# Side-chain swaps in an antibody against a muconolactone isomerase domain

The target is a bacterial muconolactone isomerase domain-containing protein.

Target sequence: MILLGISKYPMQSAKEVAKRVMEIPRLPDNIKGKGNYAYTTKEGSVGLVIYEFDSSKADEAIEQINGAYWRFYDVPGLSYELIHCSKARDAAKRFLELS

Starting antibody Fv, numbered sequentially along each chain: VH: QVQLVQSGAEVKKPGSSVKVSCKASGGTSYPYALSWVRQAPGQGLEWMGWIITISGKPNYAQKFQGRVIITADESSNTAYMELNSLKSEDTAVYYCAKLVPVGDDDSFFHRTYALGIWGQGTMVTVSS VL: DIVLTQTPLSLPVSLGDQASISCRSSQSLSDSNGNAVFHWYLQKPGQSPKLLIYKTSNRASGVPDRFSGSGSGTDFTLKISRVEAEDLGVYFCSQETRTRQETFGAGTKLELK

Predicted structure:
Amino acid sequence: MILLGISKYPMQSAKEVAKRVMEIPRLPDNIKGKGNYAYTTKEGSVGLVIYEFDSSKADEAIEQINGAYWRFYDVPGLSYELIHCSKARDAAKRFLELS
Amino acid sequence: QVQLVQSGAEVKKPGSSVKVSCKASGGTSYPYALSWVRQAPGQGLEWMGWIITISGKPNYAQKFQGRVIITADESSNTAYMELNSLKSEDTAVYYCAKLVPVGDDDSFFHRTYALGIWGQGTMVTVSS
Amino acid sequence: DIVLTQTPLSLPVSLGDQASISCRSSQSLSDSNGNAVFHWYLQKPGQSPKLLIYKTSNRASGVPDRFSGSGSGTDFTLKISRVEAEDLGVYFCSQETRTRQETFGAGTKLELK
């Protein structure tokens, strides 16, 4: 199963974000980080992380990932969202089955 | 080039306290973390705890809970380790070391560190 | 608590010898992909420790390619293909838990016969 984590924060919060990233525990080893990307906008930084885990344990993994993002709850101007994604090949198979 | 410079050697009596300083030269605008590690004469390395220099919230090894106080002063780029109720077995060289990021997996929640930069060490001798 | 057990504690060598140092963990350090936050440090006489190998097999900057690290699970090894005089000292293995707790092995002293 693939989960996309999107985080956004203004540059005024960058120091606090850096601090909390160092403080928080690593995610359990059953959750794989498949990519970590960032870019800057006029409004601040955007972080993109791809998580992968066994779908038989998805509820536990999603709770752990969401809990990690919750550690940033009170960082000024920070927001995040978690999006369930399929690999493009699997999404294409589903579309072909419907047609 | 970051360097860690520690305070000088100390001789202490049992039951007293010692406070060792560690100053980072070439300081940064971003937070960094320092570990404290000790080495008794002829012995191995023993991790005591770490602190992020701007948080003021330390993380201690269980063995040292209640006896060690690790603090940091961001304005002076200096961290401190205080060890209370000294015993002769606390005679050791005390090191500060900076955590540096290592490896290619730099996601927010998978980032890993190693002790990449070490201070020169501070000898603390506890004798009657 | 994770305990790291190094063997041997003392390793007498001649210059040019191959050397091998083992470190065994009381618990598996590898994830499902075999990755471990496991490092080696070298402390030369009268010096502070220096990072030698990080994340099992990666040489730190300036470390010669005669040093190699390997291992997974509970068993980790440091090898030196041809020992030089500058390699003498005490080698420590270490690990970091996902909650940022560190432990060290007791050390292996690499010394001349």

None of these antibodies has been made or assayed, so all structures and binding effects are predictions.

## Step 1

The starting design, our first reference, receives heavy-chain S55T and light-chain R100Y. Ser55 grazes target Lys19 and Glu23, while Arg100 lies near the like-charged target Arg26. The result is a large predicted loss. No reliable pose emerges, so contacts cannot explain it, and neither swap can be blamed alone.

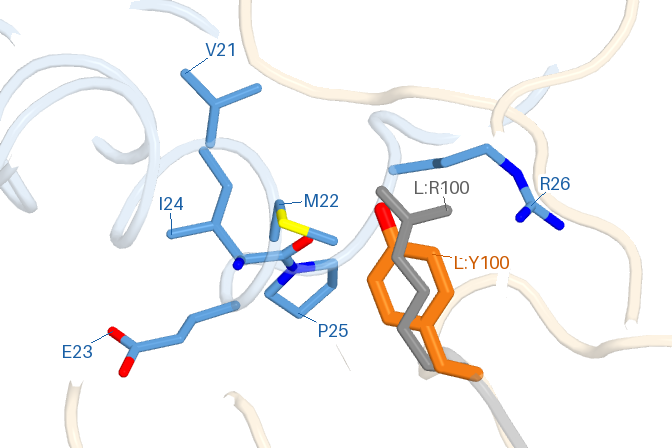
Light-chain R100Y is overlaid on the earlier pose, with the old side chain gray, the new one orange and target Val21 through Arg26 blue. Each close-up shows one of several predicted models, with close polar atoms joined by dashes; the description keeps to bonds found in a majority of the models.

## Step 2

Light-chain R98I replaces a CDR-L3 arginine that lies against target Arg26 and Pro28 and hydrogen-bonds to the Arg26 backbone. A predicted loss follows. The complex cannot be modelled with confidence, but a short, branched hydrocarbon probably lacks the reach and polarity useful here.

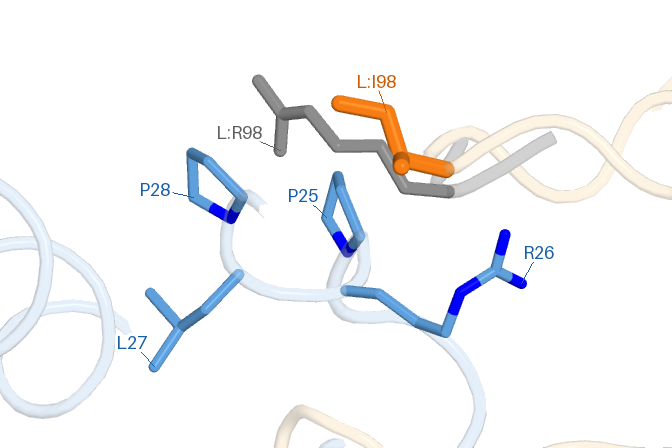
Light-chain R98I appears beside target Pro25 through Pro28.

## Step 3

Heavy-chain S55F and F108D alter the serine near target Lys19 and a CDR-H3 phenylalanine resting on target Val21. Predicted binding is essentially unchanged, and the reference stays. Phe55 meets Lys19, while Asp108 keeps Val21 and hydrogen-bonds to target Asn36. New contacts may offset the loss of hydrophobic surface at 108.

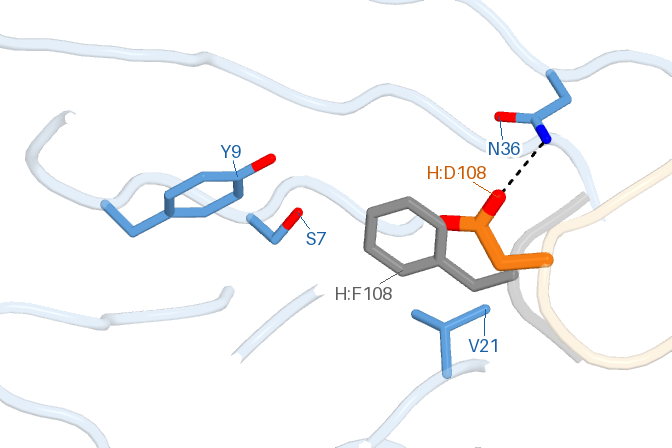
Heavy-chain F108D is shown with target Val21 and Asn36.

## Step 4

Light-chain D31R reverses the charge of a CDR-L1 residue that just reaches target Asp29. There is no clear predicted gain or loss. Arginine also only brushes Asp29, forming no salt bridge despite their opposite charges.

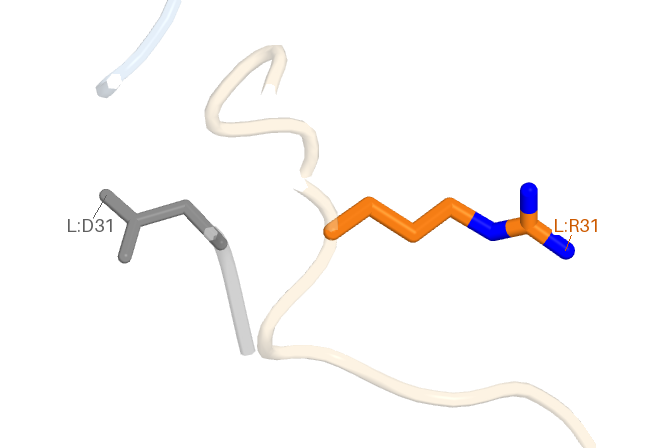
Light-chain D31R is overlaid on the new pose, with no target residue close enough to draw.

## Step 5

Heavy-chain F109M removes a CDR-H3 ring nestled among target Ile24, Leu27, Tyr51, Ala68, Tyr69 and Phe72. The prediction is about level. Methionine retains only Ile24 and Tyr69 and loses a backbone hydrogen bond to Leu27. The contacts do not explain this tolerance, although methionine preserves the hydrophobic character.

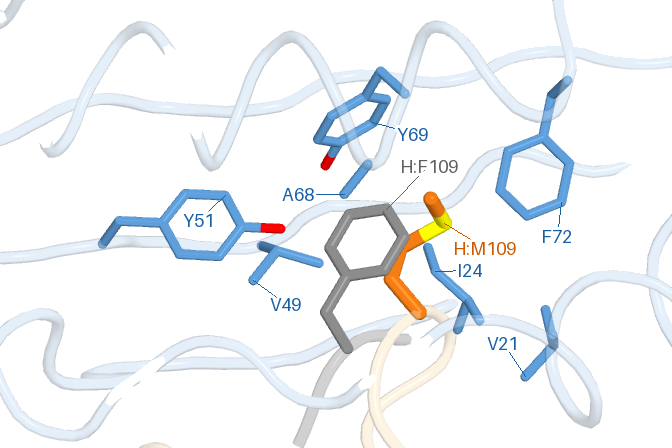
Heavy-chain F109M sits among target Ile24, Tyr51, Tyr69 and Phe72.

## Step 6

Heavy-chain T112V exchanges a hydroxyl for a methyl group where CDR-H3 leans on target Arg26. This brings a predicted gain and becomes the reference. Valine itself scarcely reaches Arg26, but heavy-chain Asp105 now hydrogen-bonds to target Asn36, and heavy-chain Asp106 engages target Gly33 and Gly35. The benefit may come from the loop settling differently.

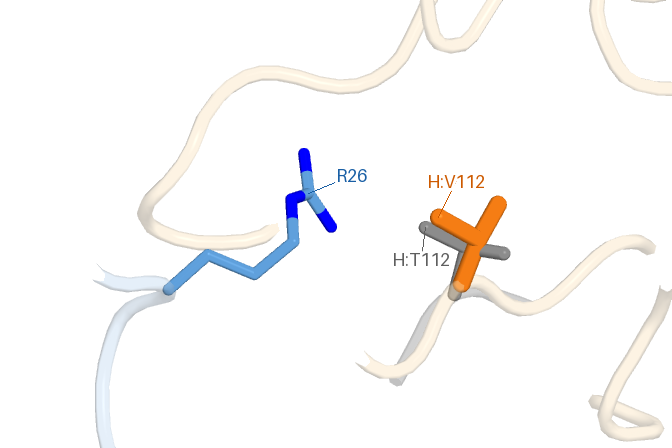
Heavy-chain T112V appears beside target Arg26.

## Step 7

Heavy-chain S55R puts a positive charge on the CDR-H2 position skimming target Lys19. The outcome is a predicted loss. Arginine makes equally little contact, and heavy-chain Asp105 loses its bond to target Asn36. Since bulky phenylalanine is tolerated in step 3, repulsion from Lys19 seems likelier than crowding.

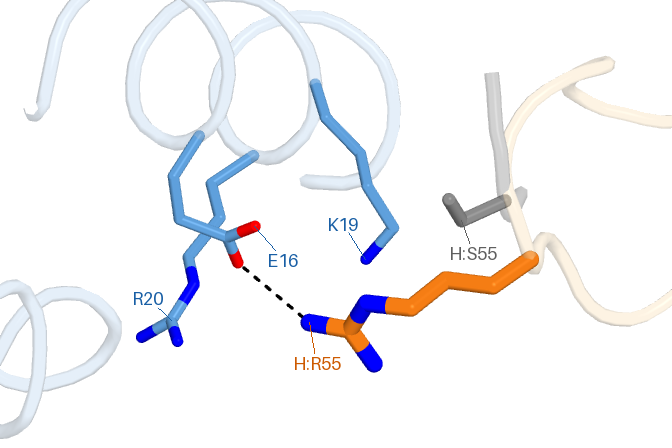
Heavy-chain S55R is shown with target Glu16, Lys19 and Arg20.

## Step 8

Heavy-chain H110T accompanies light-chain R100Y. His110 contacts target Leu27, Ile31 and Lys32 and hydrogen-bonds to the Ile31 backbone; Arg100 bonds to the backbone of target Met22. Together the swaps give a predicted loss. Threonine keeps Leu27 and Ile31, but tyrosine makes only glancing contacts. Both hydrogen bonds disappear, and either absence could contribute.

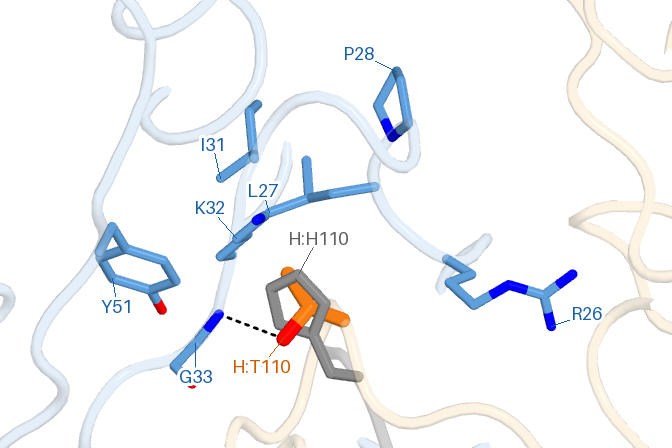
Heavy-chain H110T lies near target Leu27, Ile31 and Lys32.

## Step 9

Heavy-chain F108R and V112L change the ring touching target Val21 and Asn36 and the valine near target Arg26. The predicted loss is large. Without a dependable pose, charge beside Val21 and extra bulk at 112 both remain possible causes.

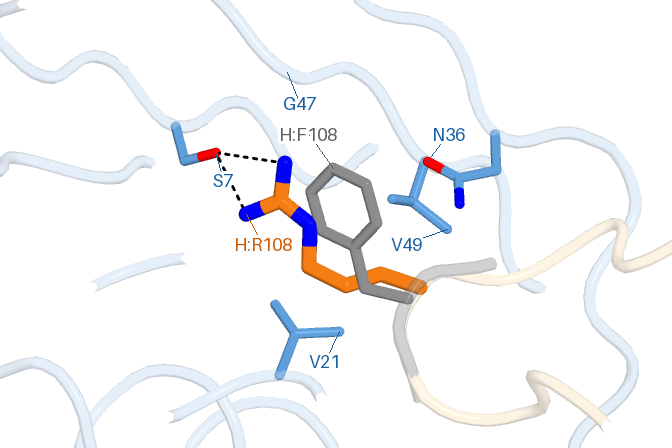
Heavy-chain F108R appears with target Val21, Asn36 and Val49.

## Step 10

Heavy-chain Y30G strips the side chain from a CDR-H1 residue with no persistent target contact. Predicted binding holds about steady, and the swap is not kept. Glycine makes no lasting contact either, suggesting that the ring is dispensable.

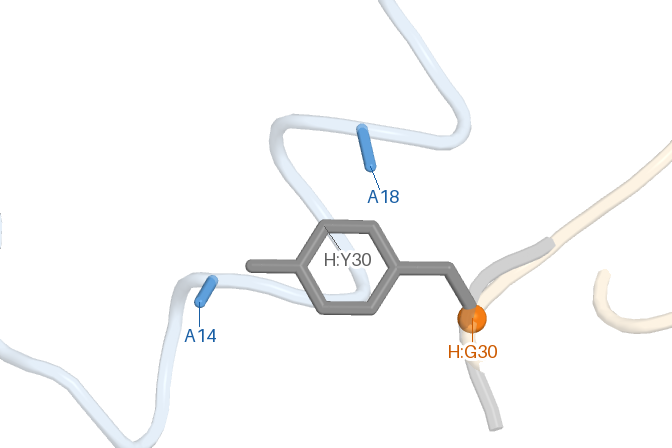
Heavy-chain Y30G is shown with target Ala14 and Ala18.

## Step 11

Heavy-chain Y32K is paired with light-chain S30D. Tyr32 brushes target Met22, while Ser30 has no regular partner on the target. A large predicted loss results, and the antibody cannot be placed reliably. Either new charge might disturb its loop, but their effects cannot be separated.

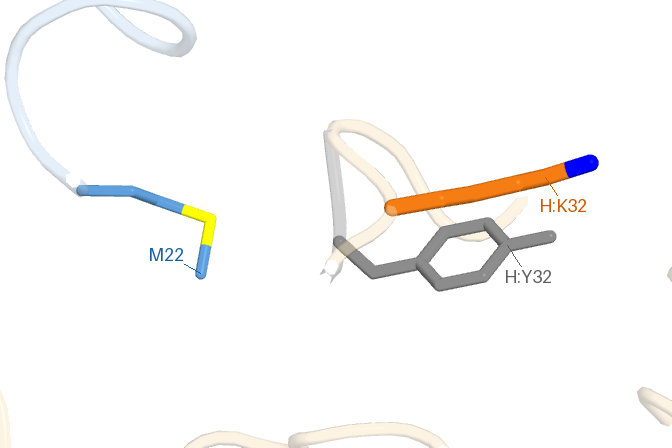
Heavy-chain Y32K appears beside target Met22.

## Step 12

Heavy-chain Y30R again replaces the tyrosine that makes no steady target contact. This swap produces a predicted loss. Arginine finds no partner, while heavy-chain Pro31, Asp105 and Asp106 each lose a contact, though others form. Because glycine is tolerated, the likelier problem is added positive charge near the target helix bearing Lys15 and Lys19.

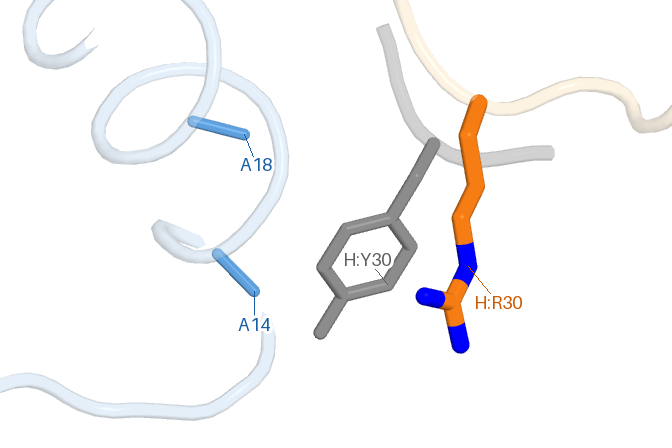
Heavy-chain Y30R is shown with target Ala14 and Ala18.

## Step 13

Heavy-chain D106S shortens a CDR-H3 residue that rests on target Gly33 and shares a backbone hydrogen bond with target Gly35. The prediction hardly moves, and the reference stands. Serine preserves both interactions, so the backbone probably matters more here than the charge.

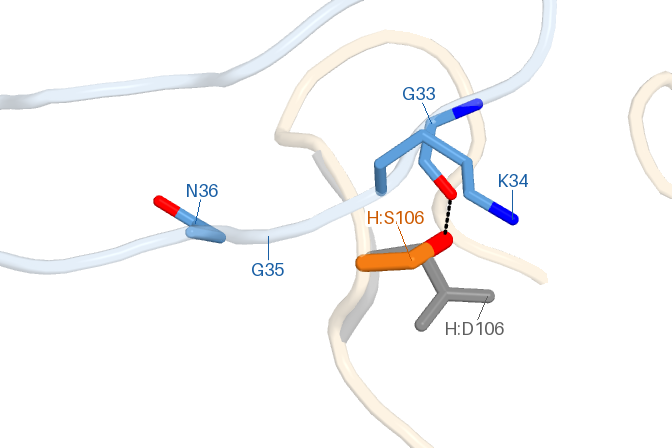
Heavy-chain D106S lies along target Gly33 through Asn36.

## Step 14

Heavy-chain H110R replaces the histidine fitted against target Leu27, Ile31 and Lys32. It causes a large predicted loss. Arginine bonds to the backbones of target Pro28 and Ile31 but packs against Asp29 instead, while heavy-chain Asp105 and Asp106 lose their hold on the target strand. The longer side chain apparently cannot fit where the compact ring does.

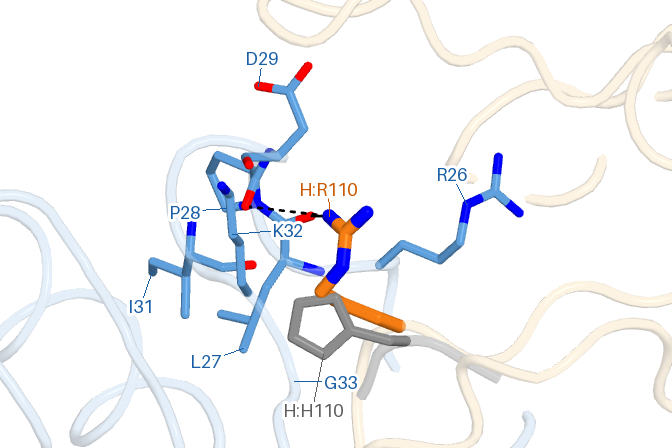
Heavy-chain H110R appears with target Leu27, Pro28, Asp29 and Ile31.

## Step 15

Heavy-chain I52A and Y113F trim two residues touching target Met22; Ile52 also contacts target Lys19 and Glu23. The pair incurs a large predicted loss and yields no trustworthy pose. Lost isoleucine packing is a plausible cause, but the missing tyrosine hydroxyl may also matter.

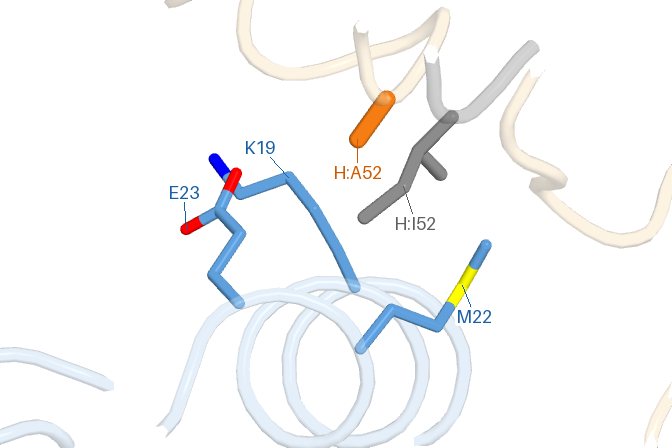
Heavy-chain I52A faces target Lys19, Met22 and Glu23.

## Step 16

Heavy-chain F108P comes with light-chain S30Q. Phe108 touches target Val21 and Asn36, whereas Ser30 has no stable target contact. A large predicted gain makes this pair part of the reference. Pro108 nestles against target Val21 and Val49, and Gln30 grazes target Asp29. Proline may suit the hydrophobic patch while stiffening CDR-H3, although this step cannot apportion the credit.

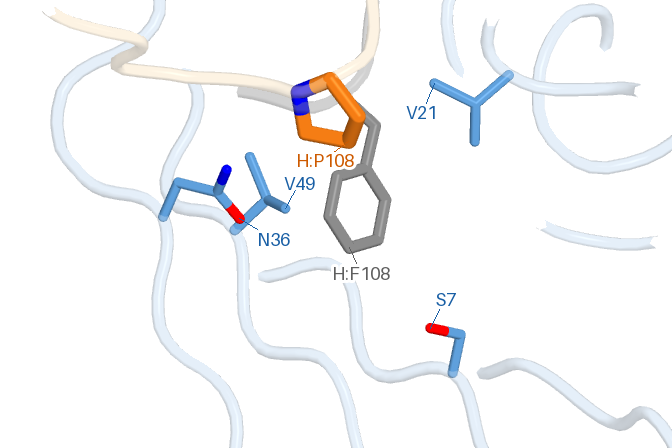
Heavy-chain F108P is shown with target Val21, Asn36 and Val49.

## Step 17

Light-chain D31N neutralizes the aspartate at the edge of target Asp29. The result is a predicted gain, and the swap joins the reference. Asn31 packs against Asp29 and hydrogen-bonds to it, while light-chain Asn33 adds contacts with target Asp29 and Gly33. Arginine brings no benefit in step 4, so a short hydrogen-bond donor probably matters beyond simply removing repulsion.

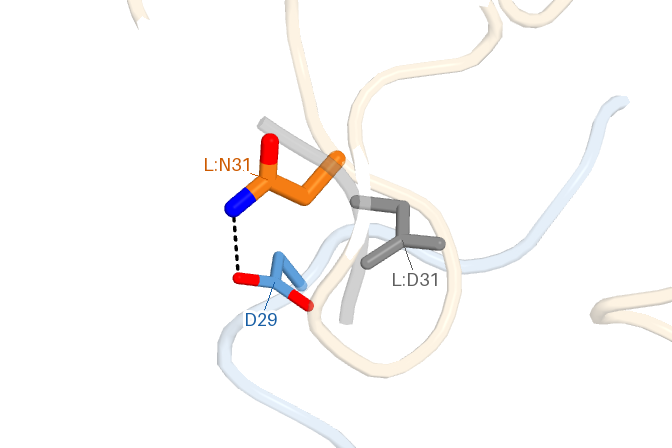
Light-chain D31N appears beside target Asp29.

## Step 18

Heavy-chain P108L puts a larger, more flexible residue in place of the proline against target Val21 and Val49. A large predicted loss leaves the reference unchanged. Leucine only skims those valines and target Asn36, suggesting that proline's shape or backbone constraint counts for more than hydrophobicity alone.

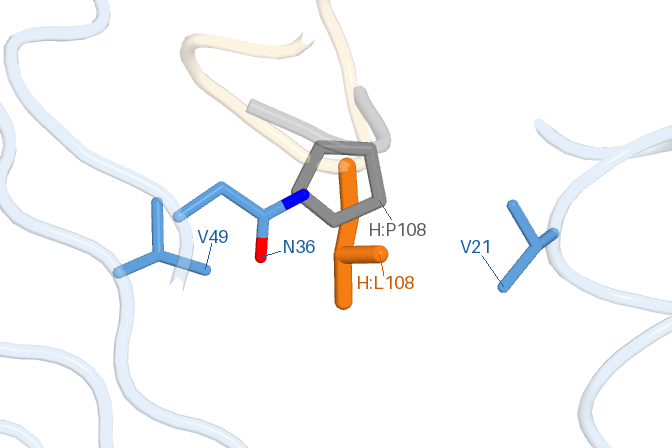
Heavy-chain P108L lies near target Val21, Asn36 and Val49.

## The final design and what the target favors

The best design comes from step 17 and carries heavy-chain F108P and T112V with light-chain S30Q and D31N. It shows a large predicted gain over the start, with a confidently modelled interface.

Final sequence: VH: QVQLVQSGAEVKKPGSSVKVSCKASGGTSYPYALSWVRQAPGQGLEWMGWIITISGKPNYAQKFQGRVIITADESSNTAYMELNSLKSEDTAVYYCAKLVPVGDDDSPFHRVYALGIWGQGTMVTVSS VL: DIVLTQTPLSLPVSLGDQASISCRSSQSLQNSNGNAVFHWYLQKPGQSPKLLIYKTSNRASGVPDRFSGSGSGTDFTLKISRVEAEDLGVYFCSQETRTRQETFGAGTKLELK

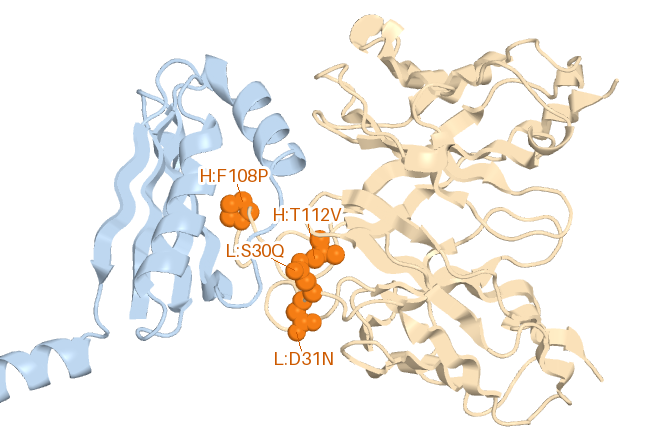
The final complex shows the target in pale blue, the antibody in pale orange and the changed side chains as orange spheres.

The predictions favor an interface centered on heavy-chain CDR-H3: proline at 108 against target Val21 and Val49, phenylalanine or methionine at 109 in the hydrophobic pocket, histidine at 110 bonding to the target Ile31 backbone, and valine at 112. Heavy-chain 106 bonds through its backbone and accepts aspartate or serine, while heavy-chain Ile52 and Tyr113 cover target Met22.

On the light chain, they favor a short, neutral donor at 31 facing target Asp29, and arginine at 98 where CDR-L3 grips target Arg26. Light-chain Arg100 is prudent to keep, although it is only swapped in pairs.

They disfavor arginine at heavy-chain 30, 55 and 110, leucine at heavy-chain 108, and isoleucine at light-chain 98. Overall, compact side chains and well-placed hydrogen bonds fare better in these models than added positive charge.